The target was an LSM domain-containing protein from Methanobrevibacter.

Target sequence: MENREFEVNEQFLAFKGKKVLVGLRNDVEVIGTLIAIDNYLNSIIEEQDGKIQSLKGGEVNYIVLEED

Starting nanobody, numbered sequentially along the chain: DVQLVESGGGLVQAGGSLRVSCAASGRTSSIKNMGWFRQAPGKEREFVAAINASGDSTYYADSVKGRFTISRDSAKNTVYLQMNSLKPEDTAVYYCAATRRPIIPKRLPESLFDYWGQGTQVTVSS

Computed backbone of the complex, before any changes:
């Protein structure tokens, strides 16, 4: 039996540590560095000013890789 | 450049099944995510399903989850949508679409897709 609580989809790991644009419900967008993400799209974003934002996966519509 | 061509649309009775295909040609190595949108008469085009480049991650709109299956044959640059348990409200033009950037999709706006097919009509009779 495996503990899958922190096993993250390999596609999501390719985004970690990189600049992303997160599209939220109601057309809100968050841009920053993807610090952490799980398989339910719960995400931690570090914005340009150093502000840390926690996003609930239920509010996330998409995450785009914006790596420069 | 990239061209997307859908096929396999048609008329089917409610409760039936239909498989539509989308073949990509041209500079297909630039394609990352592929997916399907649909537009019913008088309605906005809506997201149906998407699949990543390797084919191992799939995403579905709630309205089709459990009934539709997206799959991809990366060797042929072809994506498929298997539609089961069809309902009259599934009647729409189904559009194939693709992205150039990697996206983790859940509910995707059209503006994120760079390439579009011409669409294939699916009609589900009651």
């Amino acid at each position: 039996m495996e503990n899958r609580e922190f096993e993250v989809n390999e596609q999501f790991l390719a985004f970690k540590g990189k600049k992303v644009l997160v599209g939220l419900r109601n057309d809100v967008e968050v841009i920053g560095t993807l610090i952490a993400i799980d398989n339910y799209l719960n995400s931690i974003i570090e914005e340009q000013d150093g502000k840390i934002q926690s996003l609930k996966g239920g509010e996330v519509n998409y995450i785009v890789l914006e790596e420069d | 450049d990239v061209q997307l061509v859908e096929s396999g649309g048609g008329l089917v009775q409610a409760g039936g099944s239909l498989r539509v295909s989308c073949a990509a040609s041209g500079r297909t190595s630039s394609i990352k995510n592929m997916g399907w949108f649909r537009q019913a008469p008088g309605k906005e085009r809506e997201f149906v399903a998407a699949i990543n480049a390797s084919g191992d991650s799939t995403y579905y709109a709630d309205s089709v989850k459990g009934r539709f299956t997206i799959s991809r044959d990366s060797a042929k640059n072809t994506v498929y949508l298997q539609m089961n348990s069809l309902k009259p409200e599934d009647t729409a033009v189904y559009y194939c679409a693709a992205t150039r950037r990697p996206i983790i999709p859940k509910r995707l706006p059209e503006s994120l897709f760079d390439y579009w097919g011409q669409g294939t009509q699916v009609t589900v009779s009651s």

All structures and binding effects described here came from computation rather than measurement.

In the first trial, the binder with R101D and L108I, both in CDR3, was predicted to underperform the starting design, which remained the baseline. Binder Arg101 had rested against target Val64 and formed a salt bridge with Glu66, while binder Leu108 lay on target Tyr62. The variant could not be placed reliably. An aspartate facing Glu66 may well have been repelled, although the effects of the two swaps could not be separated.

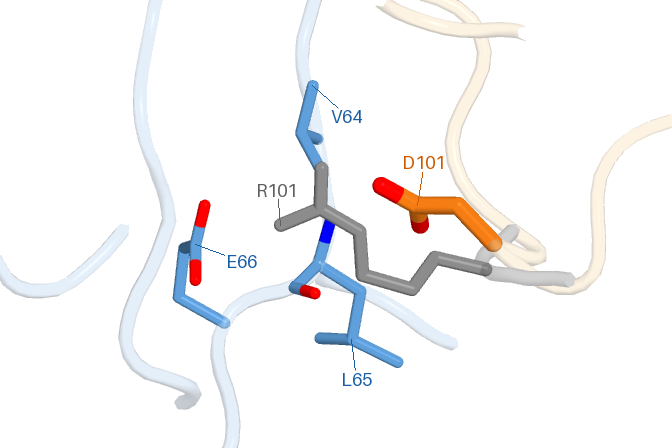
R101D is overlaid on the earlier pose, with the old side chain gray, the new one orange and target Val64, Leu65 and Glu66 blue. Throughout, dashed lines are the polar contacts of just the one model drawn; the text counts only contacts that most of the models share.

After L112E in CDR3, predicted binding deteriorated. The leucine had covered target Tyr62 and Val64, whereas the glutamate found no lasting partner and the binder adopted another pose. That aromatic and aliphatic surface probably offered little to compensate for stripping water from a carboxylate.

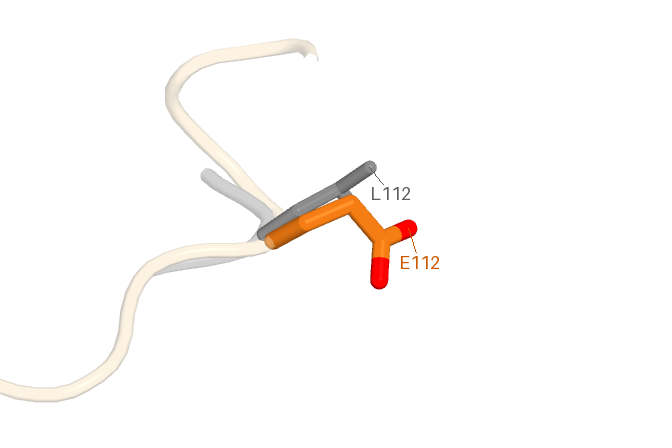
L112E is shown with the old binder superimposed on the new pose.

The variant with I103F and K106D in CDR3 was modelled to bind less tightly than the baseline. Binder Ile103 had touched target Val64. Binder Lys106 had lain along target Leu41 and Asn61, hydrogen bonding to the Gly57 backbone and pairing its main chain with that of Asn61. No dependable pose emerged, so the bulkier ring, the reversed charge or both could have been responsible.

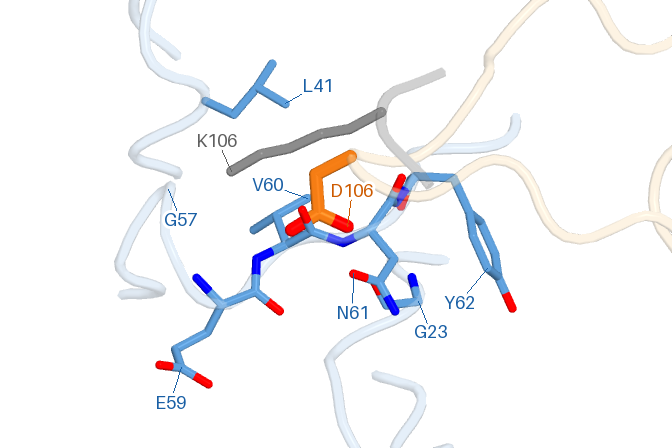
K106D is overlaid on the earlier pose near target Leu41, Gly57, Glu59 and Asn61.

Next came a binder carrying N33F in CDR1 and F113L in CDR3, which was predicted to outperform the baseline by a wide margin. Neither position held a steady contact with the target before or after. Elsewhere, binder Ser57 came to rest against target Gln11, and binder Ile104 lost its packing against target Ile63. The swaps may have altered how the loops sat, but the contacts did not explain so large a gain or show which mattered. Both were carried forward in the new baseline.

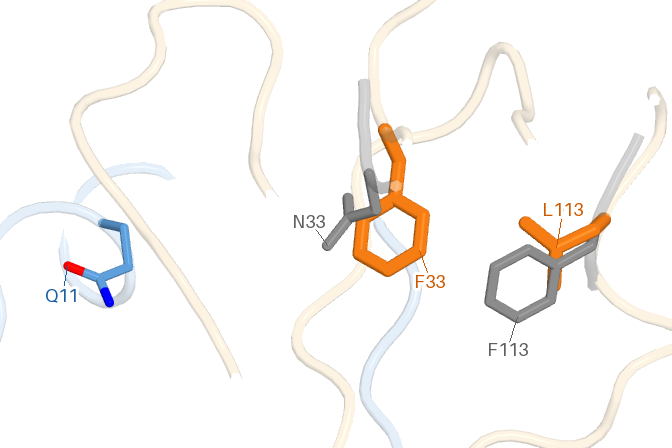
N33F and F113L are shown with target Gln11.

With I104T in CDR3, computed binding was severely impaired. The isoleucine had nestled among target Phe12, Phe15 and Leu41, its backbone hydrogen bonded to that of Ile63. The threonine variant had no well-defined pose. Threonine kept the beta branch but was smaller and brought a hydroxyl, presumably a poor fit for such greasy surroundings.

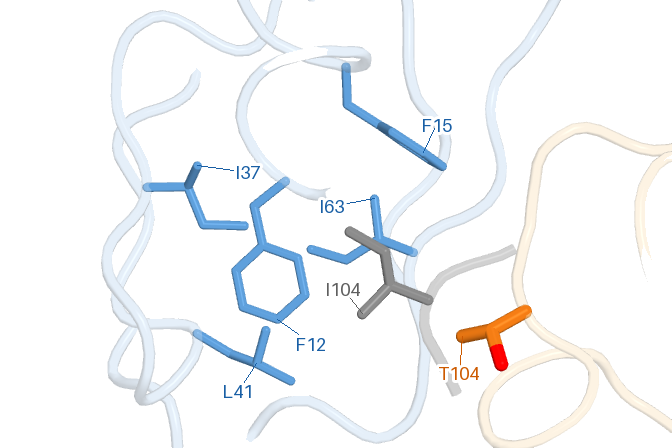
I104T is overlaid on the earlier pose among target Phe12, Phe15, Leu41 and Ile63.

The binder with A53L in CDR2 was predicted to outbind the baseline. Neither alanine nor leucine engaged the target steadily, so the contacts gave no explanation, and an indirect effect on the loop was only a possibility. The swap joined N33F and F113L in the baseline.

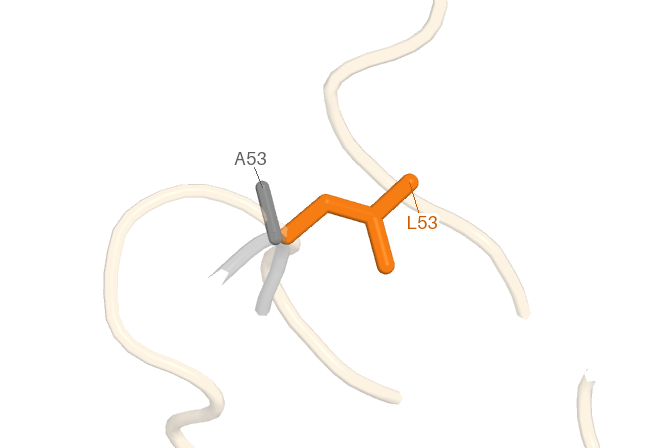
A53L is shown with no target residue near enough to draw.

Modelled binding deteriorated sharply after L108D in CDR3. The leucine had leaned on target Tyr62, but the aspartate only grazed that ring and Asn61. The pose shifted, and neighbouring binder Pro109 also came off Tyr62. A short, charged side chain apparently could not replace the nonpolar surface holding this stretch of loop against the ring.

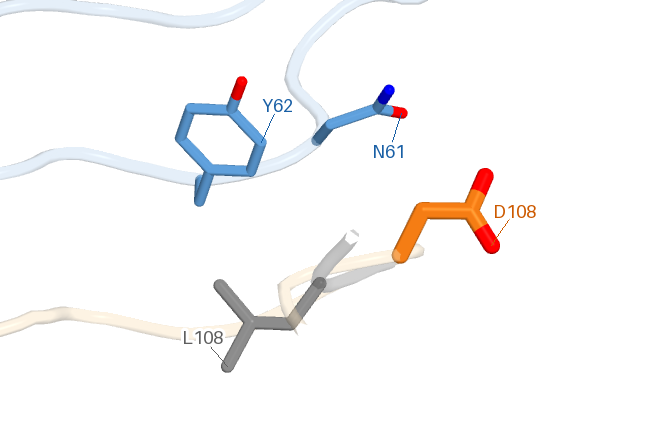
L108D is shown beside target Asn61 and Tyr62.

The I104V variant was expected to bind less tightly than the baseline. Valine preserved the backbone hydrogen bond to target Ile63 and still met Phe12 and Phe15, but it no longer reached Leu41. Since the side chain stayed hydrophobic and branched, the loss suggested that the extra carbon of isoleucine was needed to fill the site.

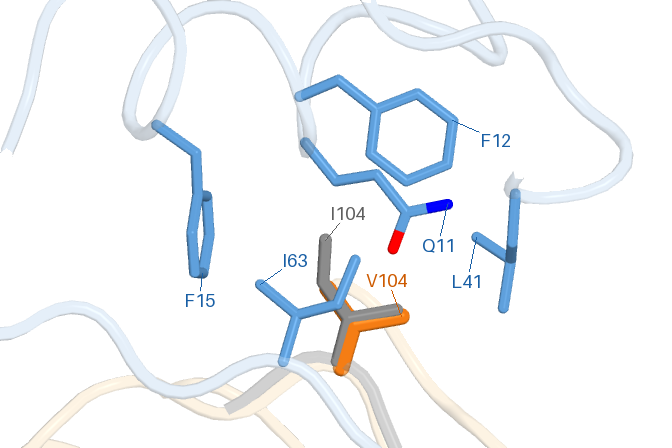
I104V is shown among target Phe12, Phe15, Leu41 and Ile63.

A binder carrying N52I in CDR2 and R107K in CDR3 roughly matched the baseline in predicted binding, and was not kept. Binder Asn52 had only brushed target Gln11, whereas isoleucine settled against Phe15. Binder Arg107 had hydrogen bonded to target Asn61 and the backbones of Gly58 and Val60, while lying against the similarly charged Arg25. Lysine retained just the packing and main-chain pairing with Asn61. Gains and losses may have cancelled, or neither swap mattered much.

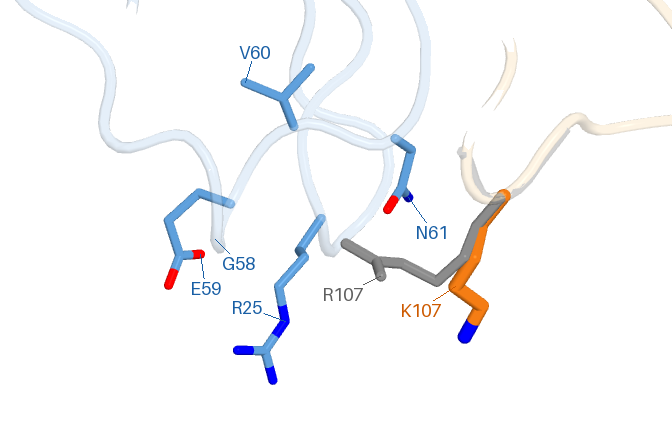
R107K is shown with target Arg25, Gly58, Val60 and Asn61.

With L108Y and L112R together, predicted binding was greatly impaired. Both binder leucines had rested on target Tyr62. The new tyrosine made only glancing contact with target Asn61 and Tyr62, while the arginine spread across Leu21, Tyr62 and Val64 and formed a salt bridge with Glu29. Binder Tyr59 also lost its hydrogen bond to target Gln11. The added contacts seemingly could not make up for what was lost, though neither swap was tested alone.

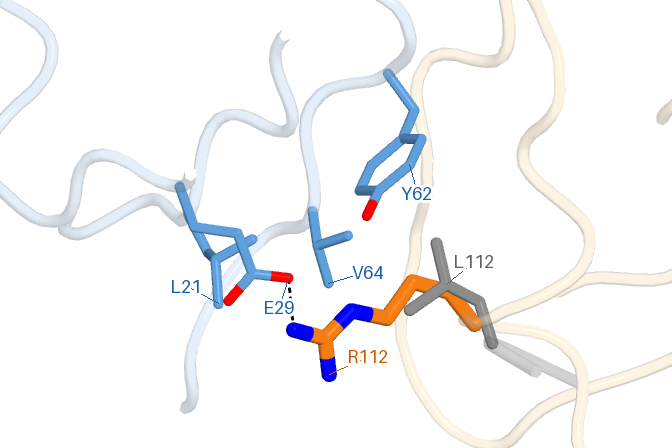
L112R is shown with target Leu21, Glu29, Tyr62 and Val64.

The binder with Y59L in CDR2 and L112H in CDR3 was computed to fall far short of the baseline. Binder Tyr59 had both packed against and hydrogen bonded to target Gln11, and leucine did neither. The histidine kept contact with target Tyr62, reached Val64 and hydrogen bonded to Glu29, but binder Leu108 slipped off Tyr62. Once more, reaching Glu29 did not appear to offset losses at Gln11 and Tyr62.

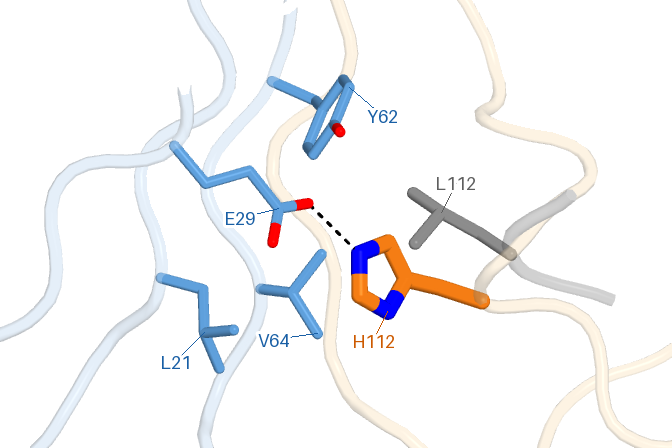
L112H is shown with target Leu21, Glu29, Tyr62 and Val64.

When Y59L was paired instead with R100F in CDR3, predicted binding deteriorated. The leucine again abandoned target Gln11, and binder position 100 had no stable partner as either arginine or phenylalanine. Binder Ile104 gained packing against target Ile63, while binder Leu108 left target Tyr62. The shared swap cast suspicion on Y59L, which removed a ring and a hydroxyl, without isolating it.

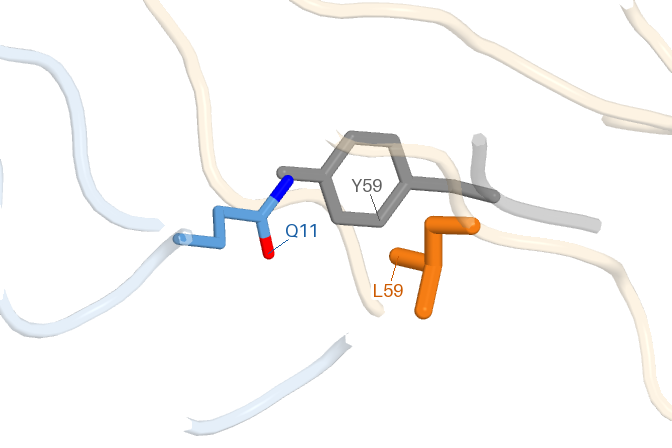
Y59L is shown beside target Gln11.

The I103D variant was modelled to bind far less tightly than the baseline. Isoleucine had sat against target Val64, but aspartate made no persistent contact and the binder took up a different pose. The flanking binder residues, Pro102 and Ile104, had paired their backbones with the same target strand, so a charge between them, facing a valine, may have unsettled the whole segment.

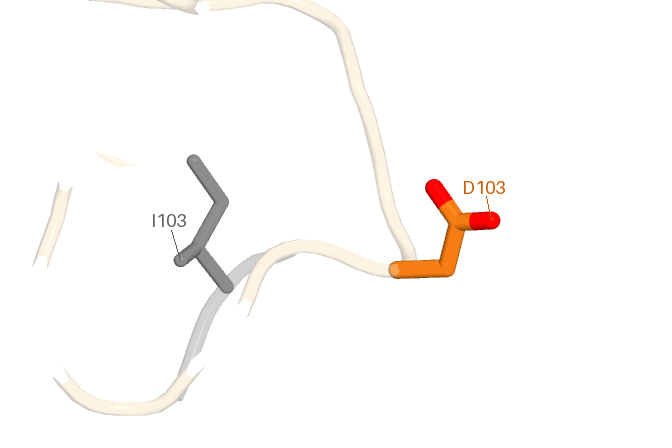
I103D is shown with the old binder superimposed on the new pose.

The next binder carried R100K and was predicted to bind about as well as the baseline, which stayed in place. Neither basic side chain held on to the target. The hydrogen bond from binder Tyr59 to target Gln11 disappeared at no evident cost, suggesting that this bond alone did not account for the Y59L results.

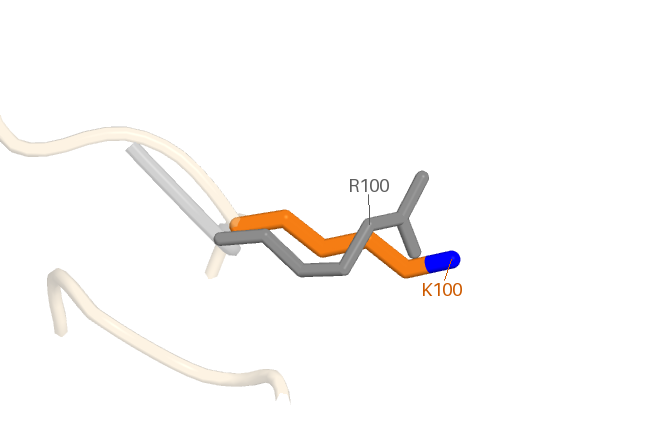
R100K is shown with no target residue near enough to draw.

Under R101Q and P102V in CDR3, computed binding was impaired. Glutamine still touched target Val64 but gave up the salt bridge to Glu66. Valine reproduced the proline's packing against target Phe15 and Leu65 and its backbone hydrogen bond with Leu65, though binder Ile103 lost touch with target Val64. Either the missing charge or the loss of proline's rigidity could have explained the decline.

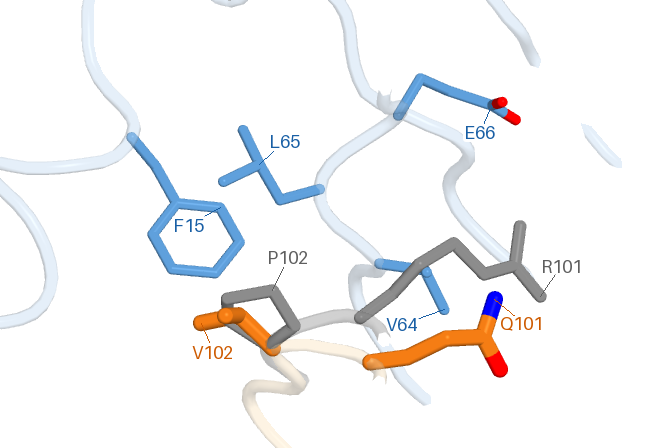
R101Q and P102V are shown with target Phe15, Val64, Leu65 and Glu66.

The binder with I104P was predicted to underperform the baseline badly. It gave no trustworthy pose, but chemistry suggested a cause. Proline lacked the amide hydrogen that a residue pairing with target Ile63 could donate, and its ring was unlikely to reach among Phe12, Phe15 and Leu41 as isoleucine had.

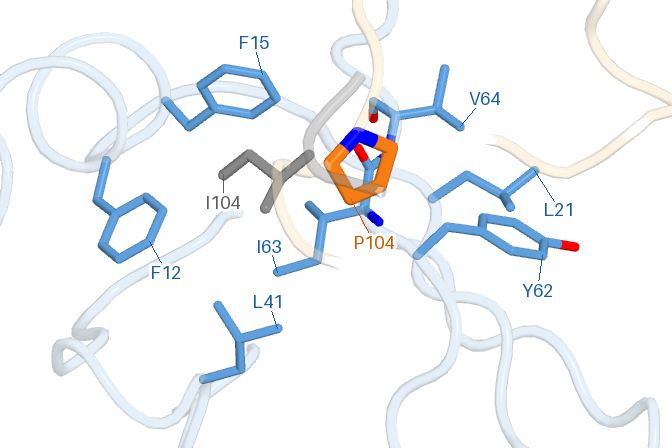
I104P is overlaid on the earlier pose among target Phe12, Phe15, Leu41 and Ile63.

After R107I, modelled binding remained comparable, and the baseline was unchanged. Isoleucine kept the packing and main-chain pairing with target Asn61, shedding both the arginine's other hydrogen bonds and its closeness to positively charged target Arg25. Binder Ile104 gained contact with target Ile63, and binder Lys106 hydrogen bonded to the target Val60 backbone. Together with the lysine variant, this implied that position 107 depended more on its backbone than on a particular side chain.

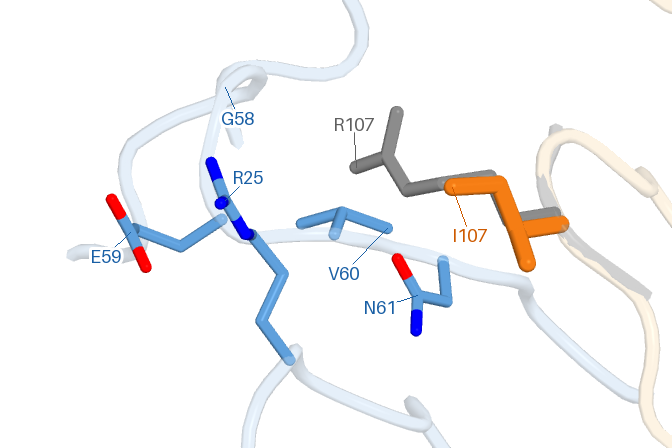
R107I is shown with target Arg25, Gly58, Val60 and Asn61.

The variant combining I103P and K106Y was expected to bind much less tightly than the baseline. Its placement was too uncertain to read new contacts. Proline may have distorted the binder's backbone opposite target Val64, and tyrosine may have fitted poorly where the slender lysine had run past target Leu41 and Asn61 to Gly57. Their shares of the loss remained unknown.

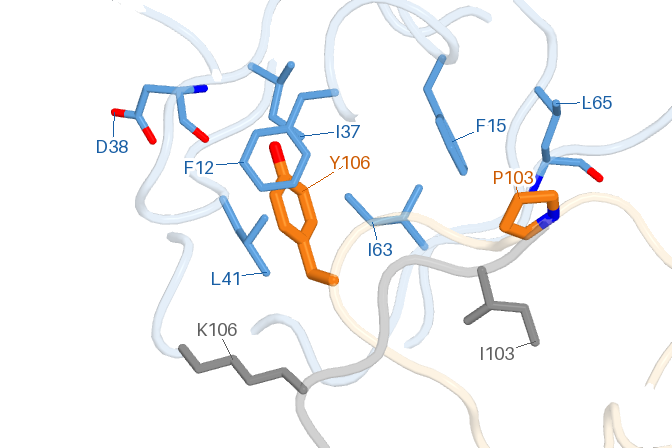
I103P and K106Y are overlaid on the earlier pose with target Phe12, Phe15, Leu41 and Ile63.

With I103V and I104Q, predicted binding was heavily impaired. The binder's isoleucines had met target Val64 and the Phe12, Phe15 and Leu41 cluster, respectively, and no convincing pose survived their replacement. Given I104T, a polar glutamine in that cluster seemed a plausible cause, although the shorter valine could have contributed.

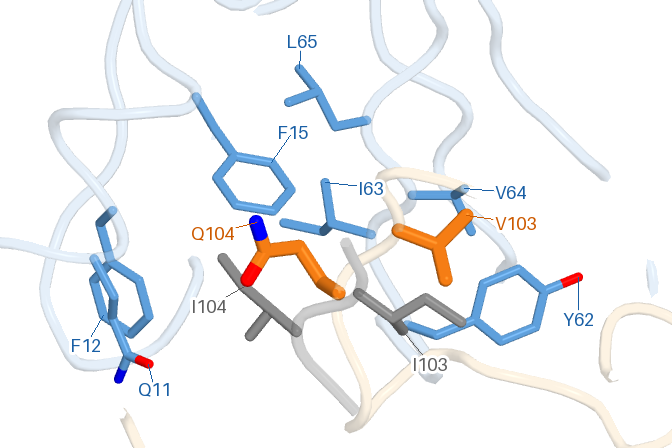
I103V and I104Q are overlaid on the earlier pose with target Phe12, Phe15, Ile63 and Val64.

The best design overall carried N33F, A53L and F113L. It had a confidently modelled interface and was predicted to bind far better than the starting nanobody.

Final sequence: DVQLVESGGGLVQAGGSLRVSCAASGRTSSIKFMGWFRQAPGKEREFVAAINLSGDSTYYADSVKGRFTISRDSAKNTVYLQMNSLKPEDTAVYYCAATRRPIIPKRLPESLLDYWGQGTQVTVSS

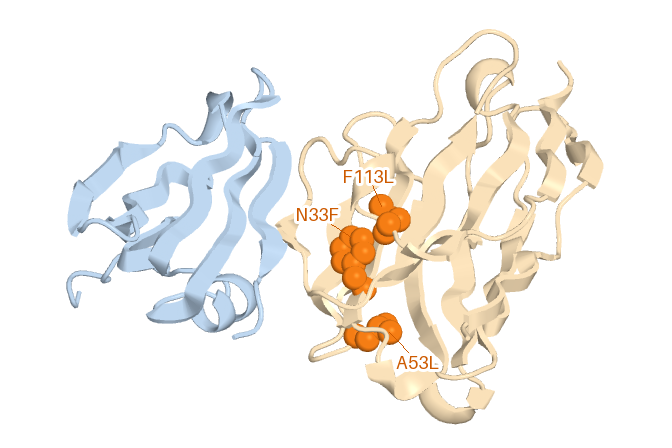
The final complex is shown with the target pale blue, the binder pale orange and the side chains changed by N33F, A53L and F113L as orange spheres.

The predictions favored a CDR3 running along the target strand from Asn61 to Leu65, held by backbone hydrogen bonds from binder positions 102, 104, 106 and 107. The clearest preference was for isoleucine at binder position 104, filling the site formed by target Phe12, Phe15 and Leu41, where even valine fell short. The models also preferred nonpolar side chains along the strand, with binder Ile103 on target Val64 and binder Leu108, Pro109 and Leu112 around target Tyr62. On the weaker evidence of paired swaps, they favored keeping the binder's Arg101 opposite target Glu66, its Pro102 on target Leu65, its Lys106 near target Gly57 and its Tyr59 against target Gln11.

The changes to avoid, as predicted, were acidic residues at binder positions 103, 108 and 112, and a polar residue or proline at 104. Binder positions 100 and 107 tolerated some change. The predicted gains came from leaving the contacting residues intact and placing hydrophobic side chains at positions without steady target contact, namely binder Phe33 and Leu113 as a pair, and Leu53.